User: The target is a P-loop containing nucleoside triphosphate hydrolase protein from Aspergillus, possibly one domain of it: MIVQVILLSGRSGVGKTTIASEMSEHLKIHGIPHAHIDGDNLDMVYPEEEGPDLLLLNLESMFGNYYRRRGCSRLILSGTAMALEYESIQNTLQAVIQDSLQFPREREPAIDLRGFILTATDNTASERLRKREIGSLLDHHLASGLRMASVLENEVGGWACRISTDGRTVKDIAAQILEQANWV
The starting design is a 71-residue minibinder: ESLAERMSRPENRPEYARMVARFAKDGYPGPGDPDDTGDWSLEAVIERTRRNPAFRAALEAYADRYFAARR

Structure prediction before any mutation:
Amino acid sequence: MIVQVILLSGRSGVGKTTIASEMSEHLKIHGIPHAHIDGDNLDMVYPEEEGPDLLLLNLESMFGNYYRRRGCSRLILSGTAMALEYESIQNTLQAVIQDSLQFPREREPAIDLRGFILTATDNTASERLRKREIGSLLDHHLASGLRMASVLENEVGGWACRISTDGRTVKDIAAQILEQANWV
Amino acid sequence: ESLAERMSRPENRPEYARMVARFAKDGYPGPGDPDDTGDWSLEAVIERTRRNPAFRAALEAYADRYFAARR
Repeated sequence: MIVQVILLSGRSGVGKTTIASEMSEHLKIHGIPHAHIDGDNLDMVYPEEEGPDLLLLNLESMFGNYYRRRGCSRLILSGTAMALEYESIQNTLQAVIQDSLQFPREREPAIDLRGFILTATDNTASERLRKREIGSLLDHHLASGLRMASVLENEVGGWACRISTDGRTVKDIAAQILEQANWV
Repeated sequence: ESLAERMSRPENRPEYARMVARFAKDGYPGPGDPDDTGDWSLEAVIERTRRNPAFRAALEAYADRYFAARR
């Protein structure tokens, strides 16, 4: 059995959570079993832990429950910088499958991980953020969003597909991602 | 070996790109840095680390915490 993963990254203001939710709704309408994990919520602790270890531990536990209890073979995994962690994510998910009684350890588990990076011009992303947020969080997201767009552009390789969100509807983008991943 | 030298090694790029991404998101104190051109490629970050002592000190402190958390 192949576990299929759509890894969805992008700066603040590109609509990651909204698009991931629309992908989930699209799959529900077509009767396609799946799970969604928002990676940006996997390490929301203060003081925050530097590095990905807590995120990966929580990912392991949450996907482990979905996989073993519900037989989940399709995962939408969203997160601002998750594309940079793709090897650690793949290894984490692979370990869950290997430790399951349903898949003997002597067989290598199959993970099909496809990466997508949502992009927007700074003007578009900033406009979306200003409509959604007020106060000090807005200032932080405007500055950190621009920095994150640069990091994703320069440090994630061509294995991840870039999808511009400028001037496009959430529905069309969600459908495109699912079609390109062959989920629909 | 300095942080800039470690980040310059090609075999280190994936790990340091992840650290820099986390620093860019949450650890960087924000506006007022005249050297922040918006280019956060690893090359640009390495150059800022070499040229800007305040940026270097902030990034080194962050890197120490980041890598200590990973054991």
What is the site like?

Reply: It is largely helical and rich in acidic residues. The binder's helix 2 pairs Arg13, Arg18 and Arg22 with the target's Glu155, Glu85 and Asp43, respectively. The long binder loop that follows runs past target Arg147 and Ser150, while binder helix 4 lies along the target stretch from Glu50 to Asp53. These structures are computed, so every effect on binding is a prediction rather than a measurement.

User: What does Ala21→Tyr do to the binder?

Reply: The mutant is predicted to bind far more weakly. Ala21, in helix 2, just grazes target Leu84, Met148 and Val151, and with tyrosine there is no reliable placement of the binder. A large ring may be hard to accommodate without disturbing the surrounding interface.

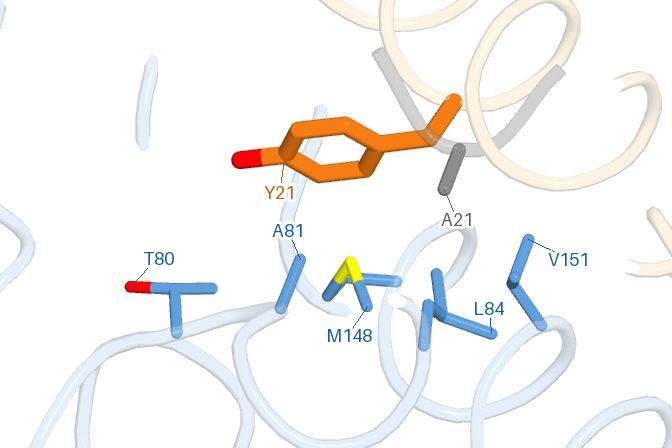
Ala21→Tyr, with the old side chain in gray, the new one in orange, and target Thr80, Ala81, Leu84, Met148 and Val151 in blue. Throughout, dashed lines are the polar contacts of just the one model drawn; the text counts only contacts that most of the models share.

User: And Asp36→Asn?

Reply: It comes out behind in the prediction. Asp36, in the loop, makes only marginal contact with target Arg147, yet the mutant's position on the target is uncertain. Asparagine is similar in size but neutral, suggesting that the negative charge is useful near that arginine.

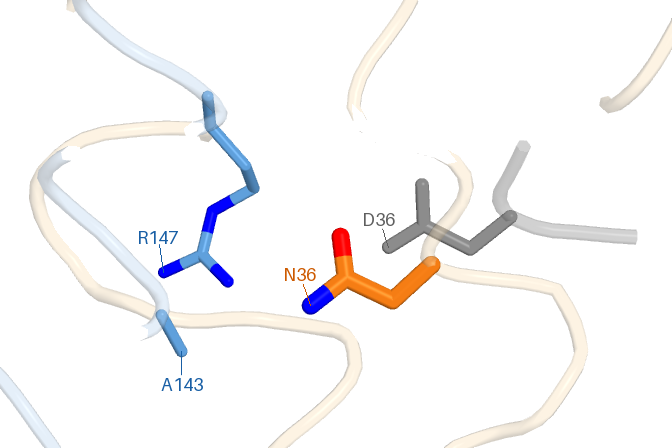
Asp36→Asn beside target Ala143 and Arg147.

User: How does Arg13→Tyr fare?

Reply: Predicted affinity decreases sharply. Arg13, in helix 2, forms a salt bridge with target Glu155, and the mutant has no convincing bound arrangement. Tyrosine cannot supply the positive charge, which may contribute.

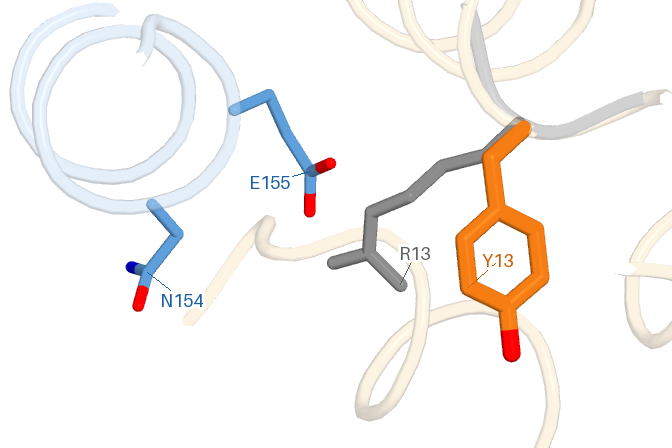
Arg13→Tyr, overlaid on the working design's pose, near target Asn154 and Glu155.

User: What about Ala17→Pro?

Reply: The modelled interaction gets much weaker. Ala17 rests against target Glu155, whereas the proline mutant cannot be placed with confidence. Proline lacks the backbone NH used in helical hydrogen bonding, so it plausibly distorts helix 2.

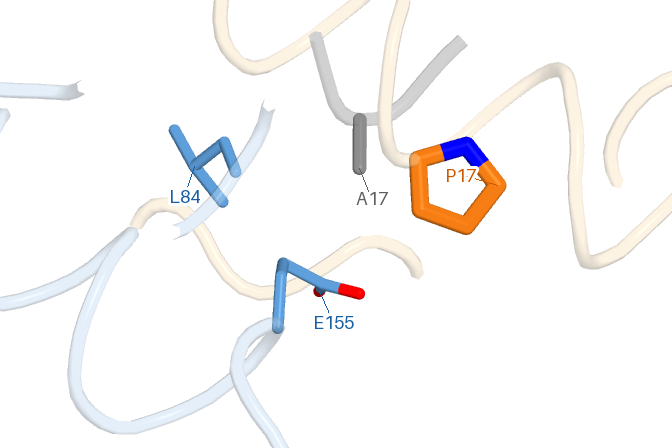
Ala17→Pro with target Leu84 and Glu155.

User: What happens with Tyr28→Arg?

Reply: Predicted binding is about the same. This loop tyrosine leans on target Arg147, while arginine lies against target His140 and hydrogen-bonds to it. One interaction seems to substitute for the other, and the starting sequence remains the working design.

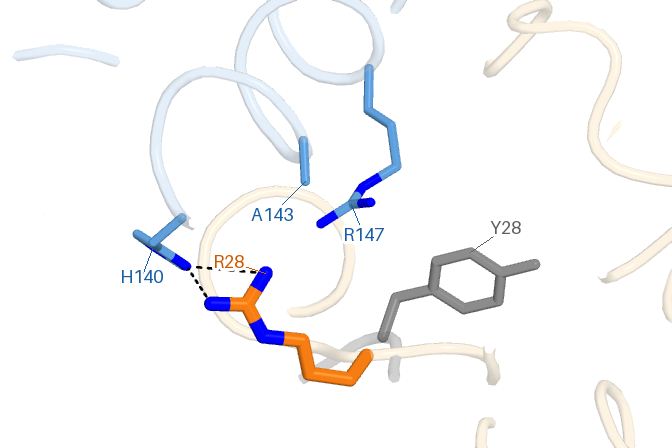
Tyr28→Arg near target His140, Ala143 and Arg147.

User: And Thr37→Asp?

Reply: This mutation is predicted to boost binding, and it enters the working design. Neither threonine nor aspartate keeps a consistent contact with the target from this loop position, so the contacts do not explain the gain.

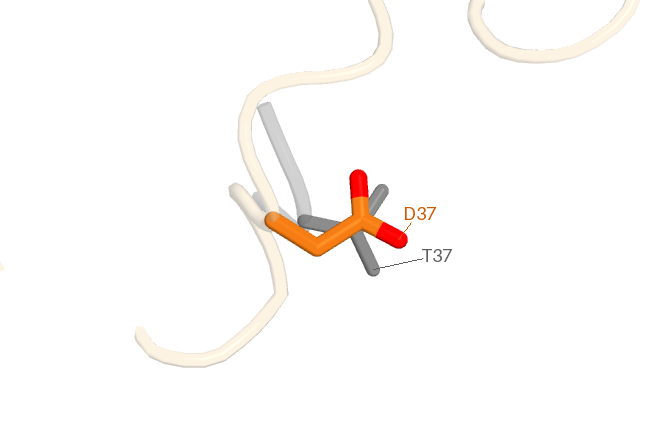
Thr37→Asp, with no target residue near enough to show.

User: What does Arg13→His do?

Reply: It comes out far behind the working design in the prediction. Arginine's salt bridge to target Glu155 gives way to a poorly defined complex. Histidine is shorter and mostly neutral, so, like tyrosine, it probably cannot reproduce arginine's combination of reach and charge.

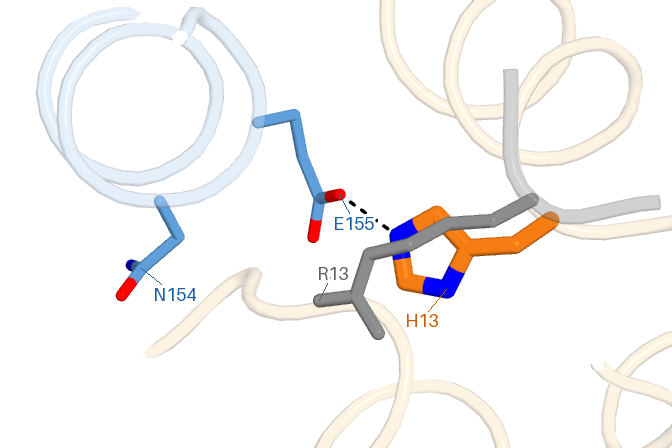
Arg13→His beside target Asn154 and Glu155.

User: How about Ala17→Tyr + Trp40→Val?

Reply: The pair is predicted to diminish binding greatly. In the working design, Ala17 meets target Glu155, while the loop's Trp40 lies against target Arg147 and hydrogen-bonds through its backbone to target Ser150. The mutant has no dependable binding mode. Crowding at position 17 or loss of the broad ring at 40 could be responsible, but their effects cannot be separated.

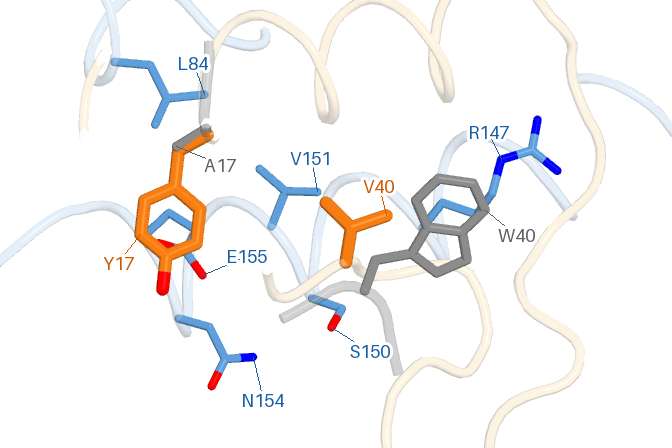
Ala17→Tyr + Trp40→Val, overlaid on the working design's pose, with target residues including Arg147, Ser150 and Glu155.

User: And Arg13→Lys + Arg18→Gln?

Reply: Predicted affinity decreases steeply. These helix 2 arginines form salt bridges with target Glu155 and Glu85, respectively, and Arg18 also touches target Leu84. After the swap, the binder's placement is unreliable. Lysine keeps the charge with less reach, and glutamine loses it; either change or both may matter.

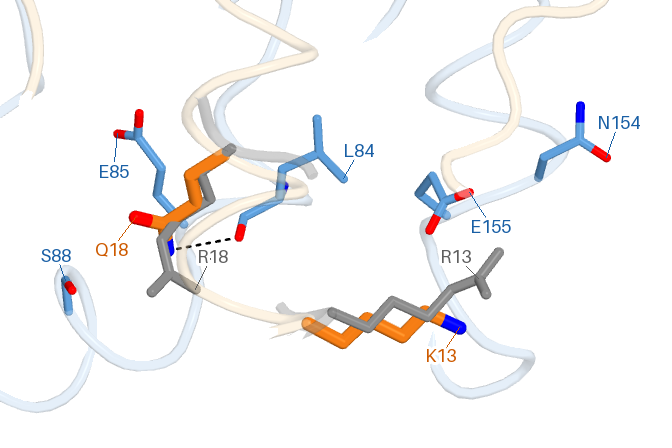
Arg13→Lys + Arg18→Gln with target Leu84, Glu85, Ser88, Asn154 and Glu155.

User: What comes of Tyr62→Trp?

Reply: The modelled interaction is essentially unchanged in strength, so Tyr62 stays. Either ring on helix 4 rests against target Glu50. Elsewhere, binder Arg22 loses a hydrogen bond to the backbone of target Gly51, and binder Pro31 leaves target Ala143, at no evident net cost.

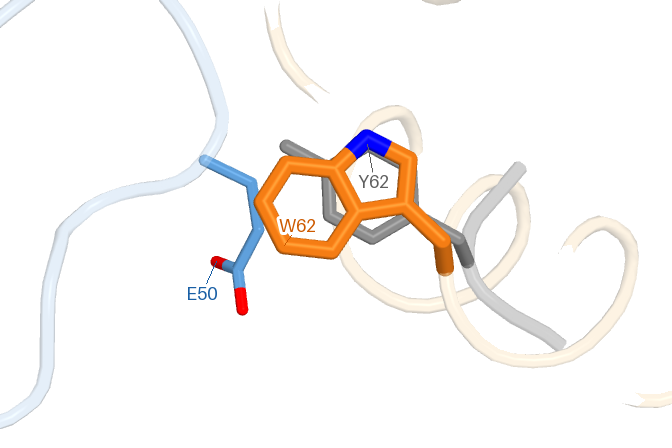
Tyr62→Trp next to target Glu50.

User: What about Ala24→Leu?

Reply: The mutant is predicted to bind much more tightly and becomes the working design. Ala24, in helix 2, touches target Arg147 and hydrogen-bonds to it through the backbone. Leucine keeps the contact without that bond.

Its neighbours also shift. Binder Ala21 settles against target Met148, and binder Lys25 trades that methionine for a salt bridge with target Asp40. Binder Pro29 replaces Tyr28 against target Arg147, while binder Pro31 parts from target Ala143. The larger nonpolar side chain may seat this whole region better.

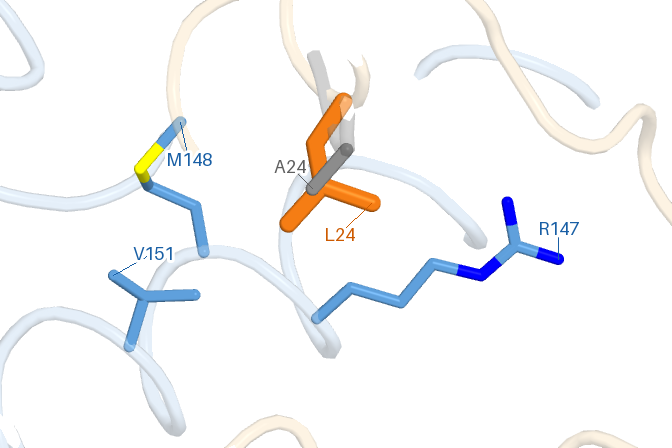
Ala24→Leu with target Arg147, Met148 and Val151.

User: How does Arg22→Pro + Pro31→Ser fare?

Reply: The modelled interaction gets far weaker, and no trustworthy complex emerges. Arg22 normally pairs with target Asp43 and hydrogen-bonds to the backbone of target Glu49, while the loop's Pro31 sits against target Asp139 and His140. Proline removes a charge and may disrupt helix 2, and serine may loosen the loop, though neither is tested alone.

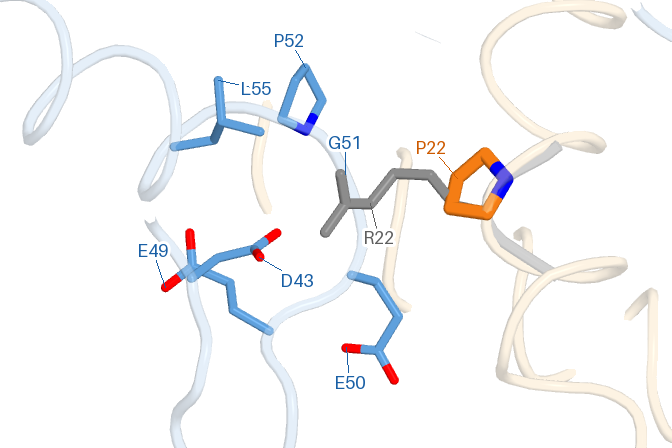
Arg22→Pro with target Asp43, Glu49, Glu50, Gly51, Pro52 and Leu55.

User: And Tyr16→Phe + Asp26→Asn?

Reply: Predicted affinity increases, and both helix 2 mutations are carried forward. Position 16 has no persistent target contact with either ring. Asp26 also has none just before this change, but Asn26 lies against target Glu48.

Binder Lys25 adds a salt bridge to target Asp43, binder Leu42 nestles against target Glu155, and binder Tyr62 exchanges its packing against target Glu50 for a hydrogen bond to that residue's backbone. Removing a negative charge beside an acidic loop plausibly helps, but the gain belongs to the pair.

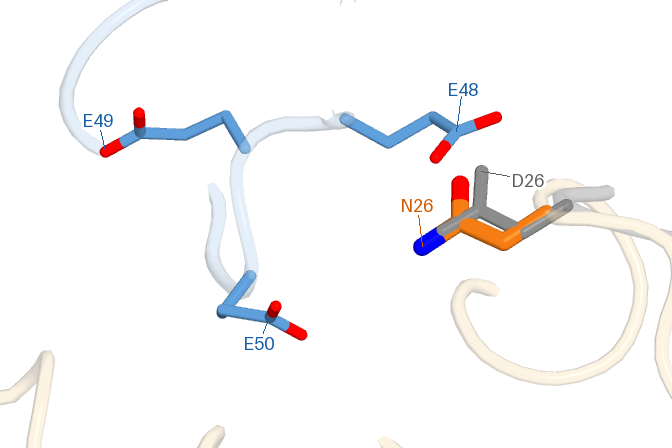
Asp26→Asn beside target Glu48, Glu49 and Glu50.

User: What does Gly30→Tyr do?

Reply: It is predicted to diminish binding. With either residue, the loop backbone here hydrogen-bonds to target Arg147. Binder Tyr28, Trp40 and Tyr62 gain packing, but binder Lys25 loses its salt bridge to target Asp43, and binder Pro29 and Pro31 no longer rest against target Arg147 and Asp139. Glycine may allow a loop shape that tyrosine disfavors.

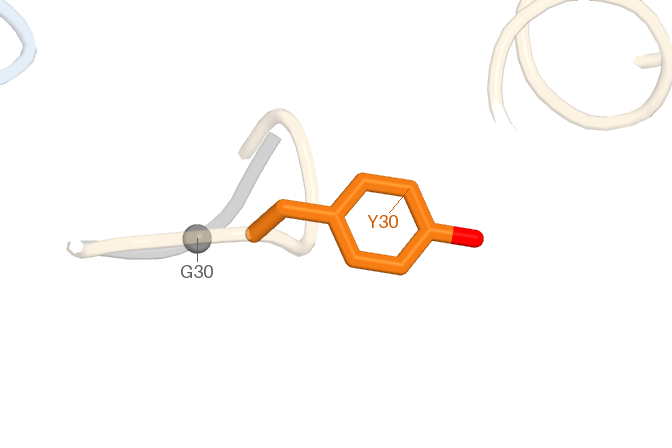
Gly30→Tyr, with no target residue close enough to draw.

User: How about Arg18→Met?

Reply: This mutant is predicted to bind more weakly. Methionine still touches target Leu84 and Glu85, but lacks arginine's hydrogen bond to the Leu84 backbone and its salt bridge to Glu85. Binder Lys25 and Asn26 also lose their links to target Asp43 and Glu48. Packing alone appears not to replace arginine's polar interactions.

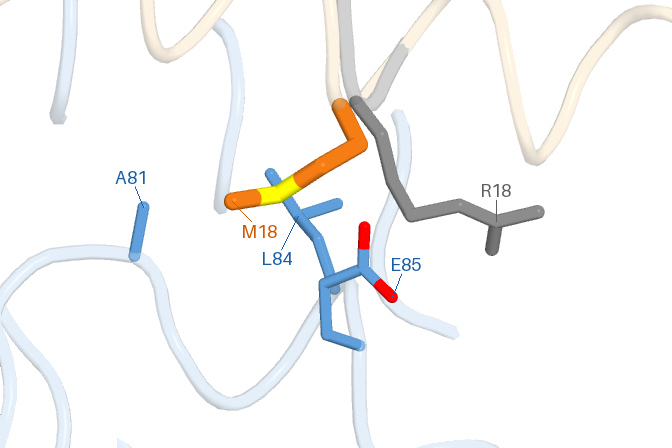
Arg18→Met near target Ala81, Leu84 and Glu85.

User: And Leu59→Met?

Reply: It comes out roughly level in the prediction, so Leu59 is retained. Neither side chain steadily engages the target from helix 4. Binder Leu24 gains contact with target Met148, and binder Asn26 hydrogen-bonds to the backbone of target Glu49, while binder Leu42 loses its packing against target Glu155.

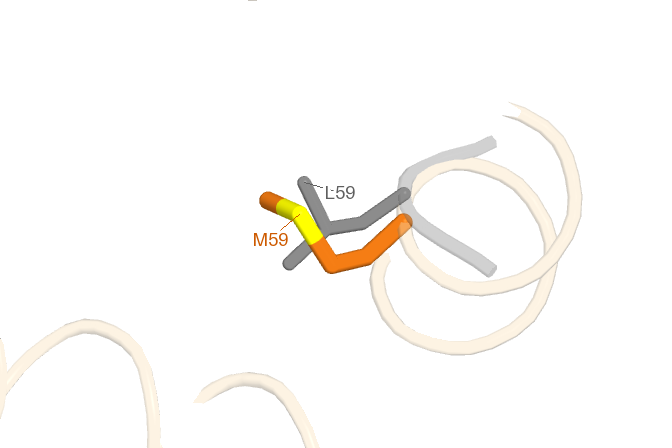
Leu59→Met, with no target residue within drawing range.

User: What happens with Arg65→Ala?

Reply: The modelled interaction gets weaker. Arg65, in helix 4, lies along target Glu50 and forms a salt bridge with it; alanine keeps only the touch. Binder Arg22 and Tyr62 pick up contacts with that glutamate, while binder Pro29 and Pro31 lose packing against target Arg147 and His140. The missing charge pair is a likely contributor.

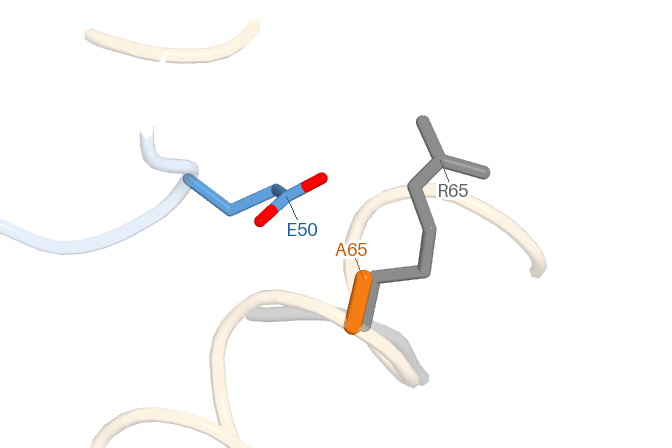
Arg65→Ala beside target Glu50.

User: What about Ala21→Tyr + Leu42→His?

Reply: The pair comes out far behind in the prediction. Where Ala21 touches target Met148, tyrosine also reaches target Thr80, Ala81, Leu84, Val151 and Leu152, hydrogen-bonding to the Thr80 backbone. In binder helix 3, His42 keeps leucine's backbone hydrogen bond to target Glu155 but not its packing.

Although binder Lys25 and Tyr62 gain packing, binder Arg18 loses its hydrogen bond to target Leu84, Lys25 its salt bridge to target Asp43, and Asn26 its contact with target Glu48. The ring may win room at its neighbours' expense, consistent with its earlier result alone, though His42 could contribute too.

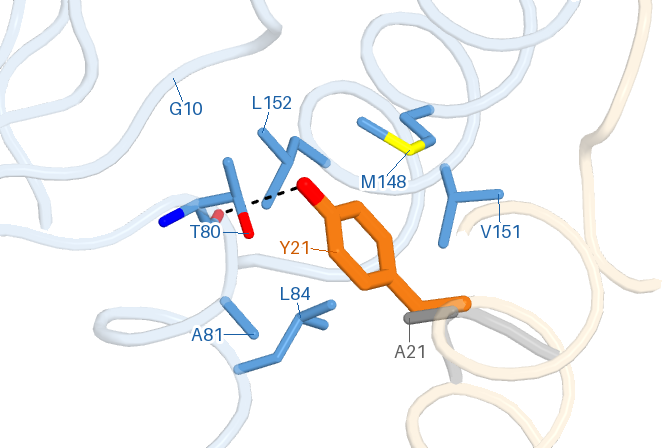
Ala21→Tyr among target residues including Thr80, Ala81, Leu84, Met148, Val151 and Leu152.

User: Which design is best overall?

Reply: The one carrying Tyr16→Phe + Ala24→Leu + Asp26→Asn + Thr37→Asp. It is predicted to bind far more tightly than the starting design, with a confidently modelled interface.
Its sequence is: ESLAERMSRPENRPEFARMVARFLKNGYPGPGDPDDDGDWSLEAVIERTRRNPAFRAALEAYADRYFAARR

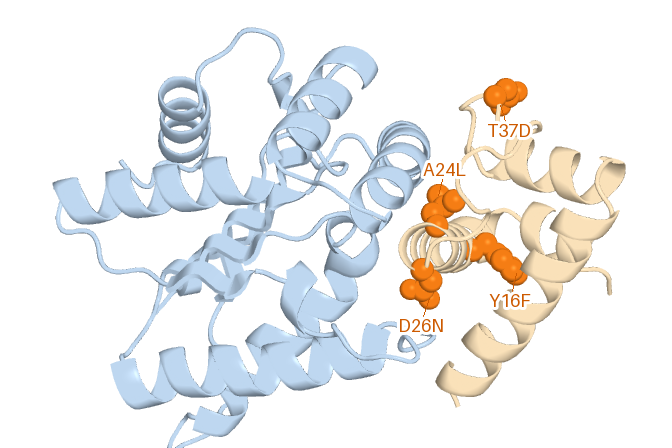
The whole final complex, with the target in pale blue, the binder in pale orange, and side chains that differ from the start as orange spheres.

User: What does this target want from a binder?

Reply: The predictions favor long, positive side chains facing its acidic residues: binder Arg13 at target Glu155, Arg18 at Glu85, and Arg65 at Glu50, each supported by single mutations. Binder Arg22 and Lys25 serve the target's Asp40 and Asp43 patch, though their contributions are not isolated.

Around target Arg147, they favor nonpolar bulk at binder position 24 and a negative charge at 36, where aspartate forms a salt bridge with that arginine in the final design. The binder loop also supplies contacts from Pro29, Gly30, Pro31 and Trp40. Binder Asp37 is favored without an evident contact, and Phe16 and Asn26 are favored together. Binder positions 28, 59 and 62 tolerate the substitutions tried.

The predictions argue against replacing the binder's salt-bridging arginines, putting proline into the contact face of helix 2, or swapping small Ala21 or Gly30 for tyrosine, even where the ring touches more of the target.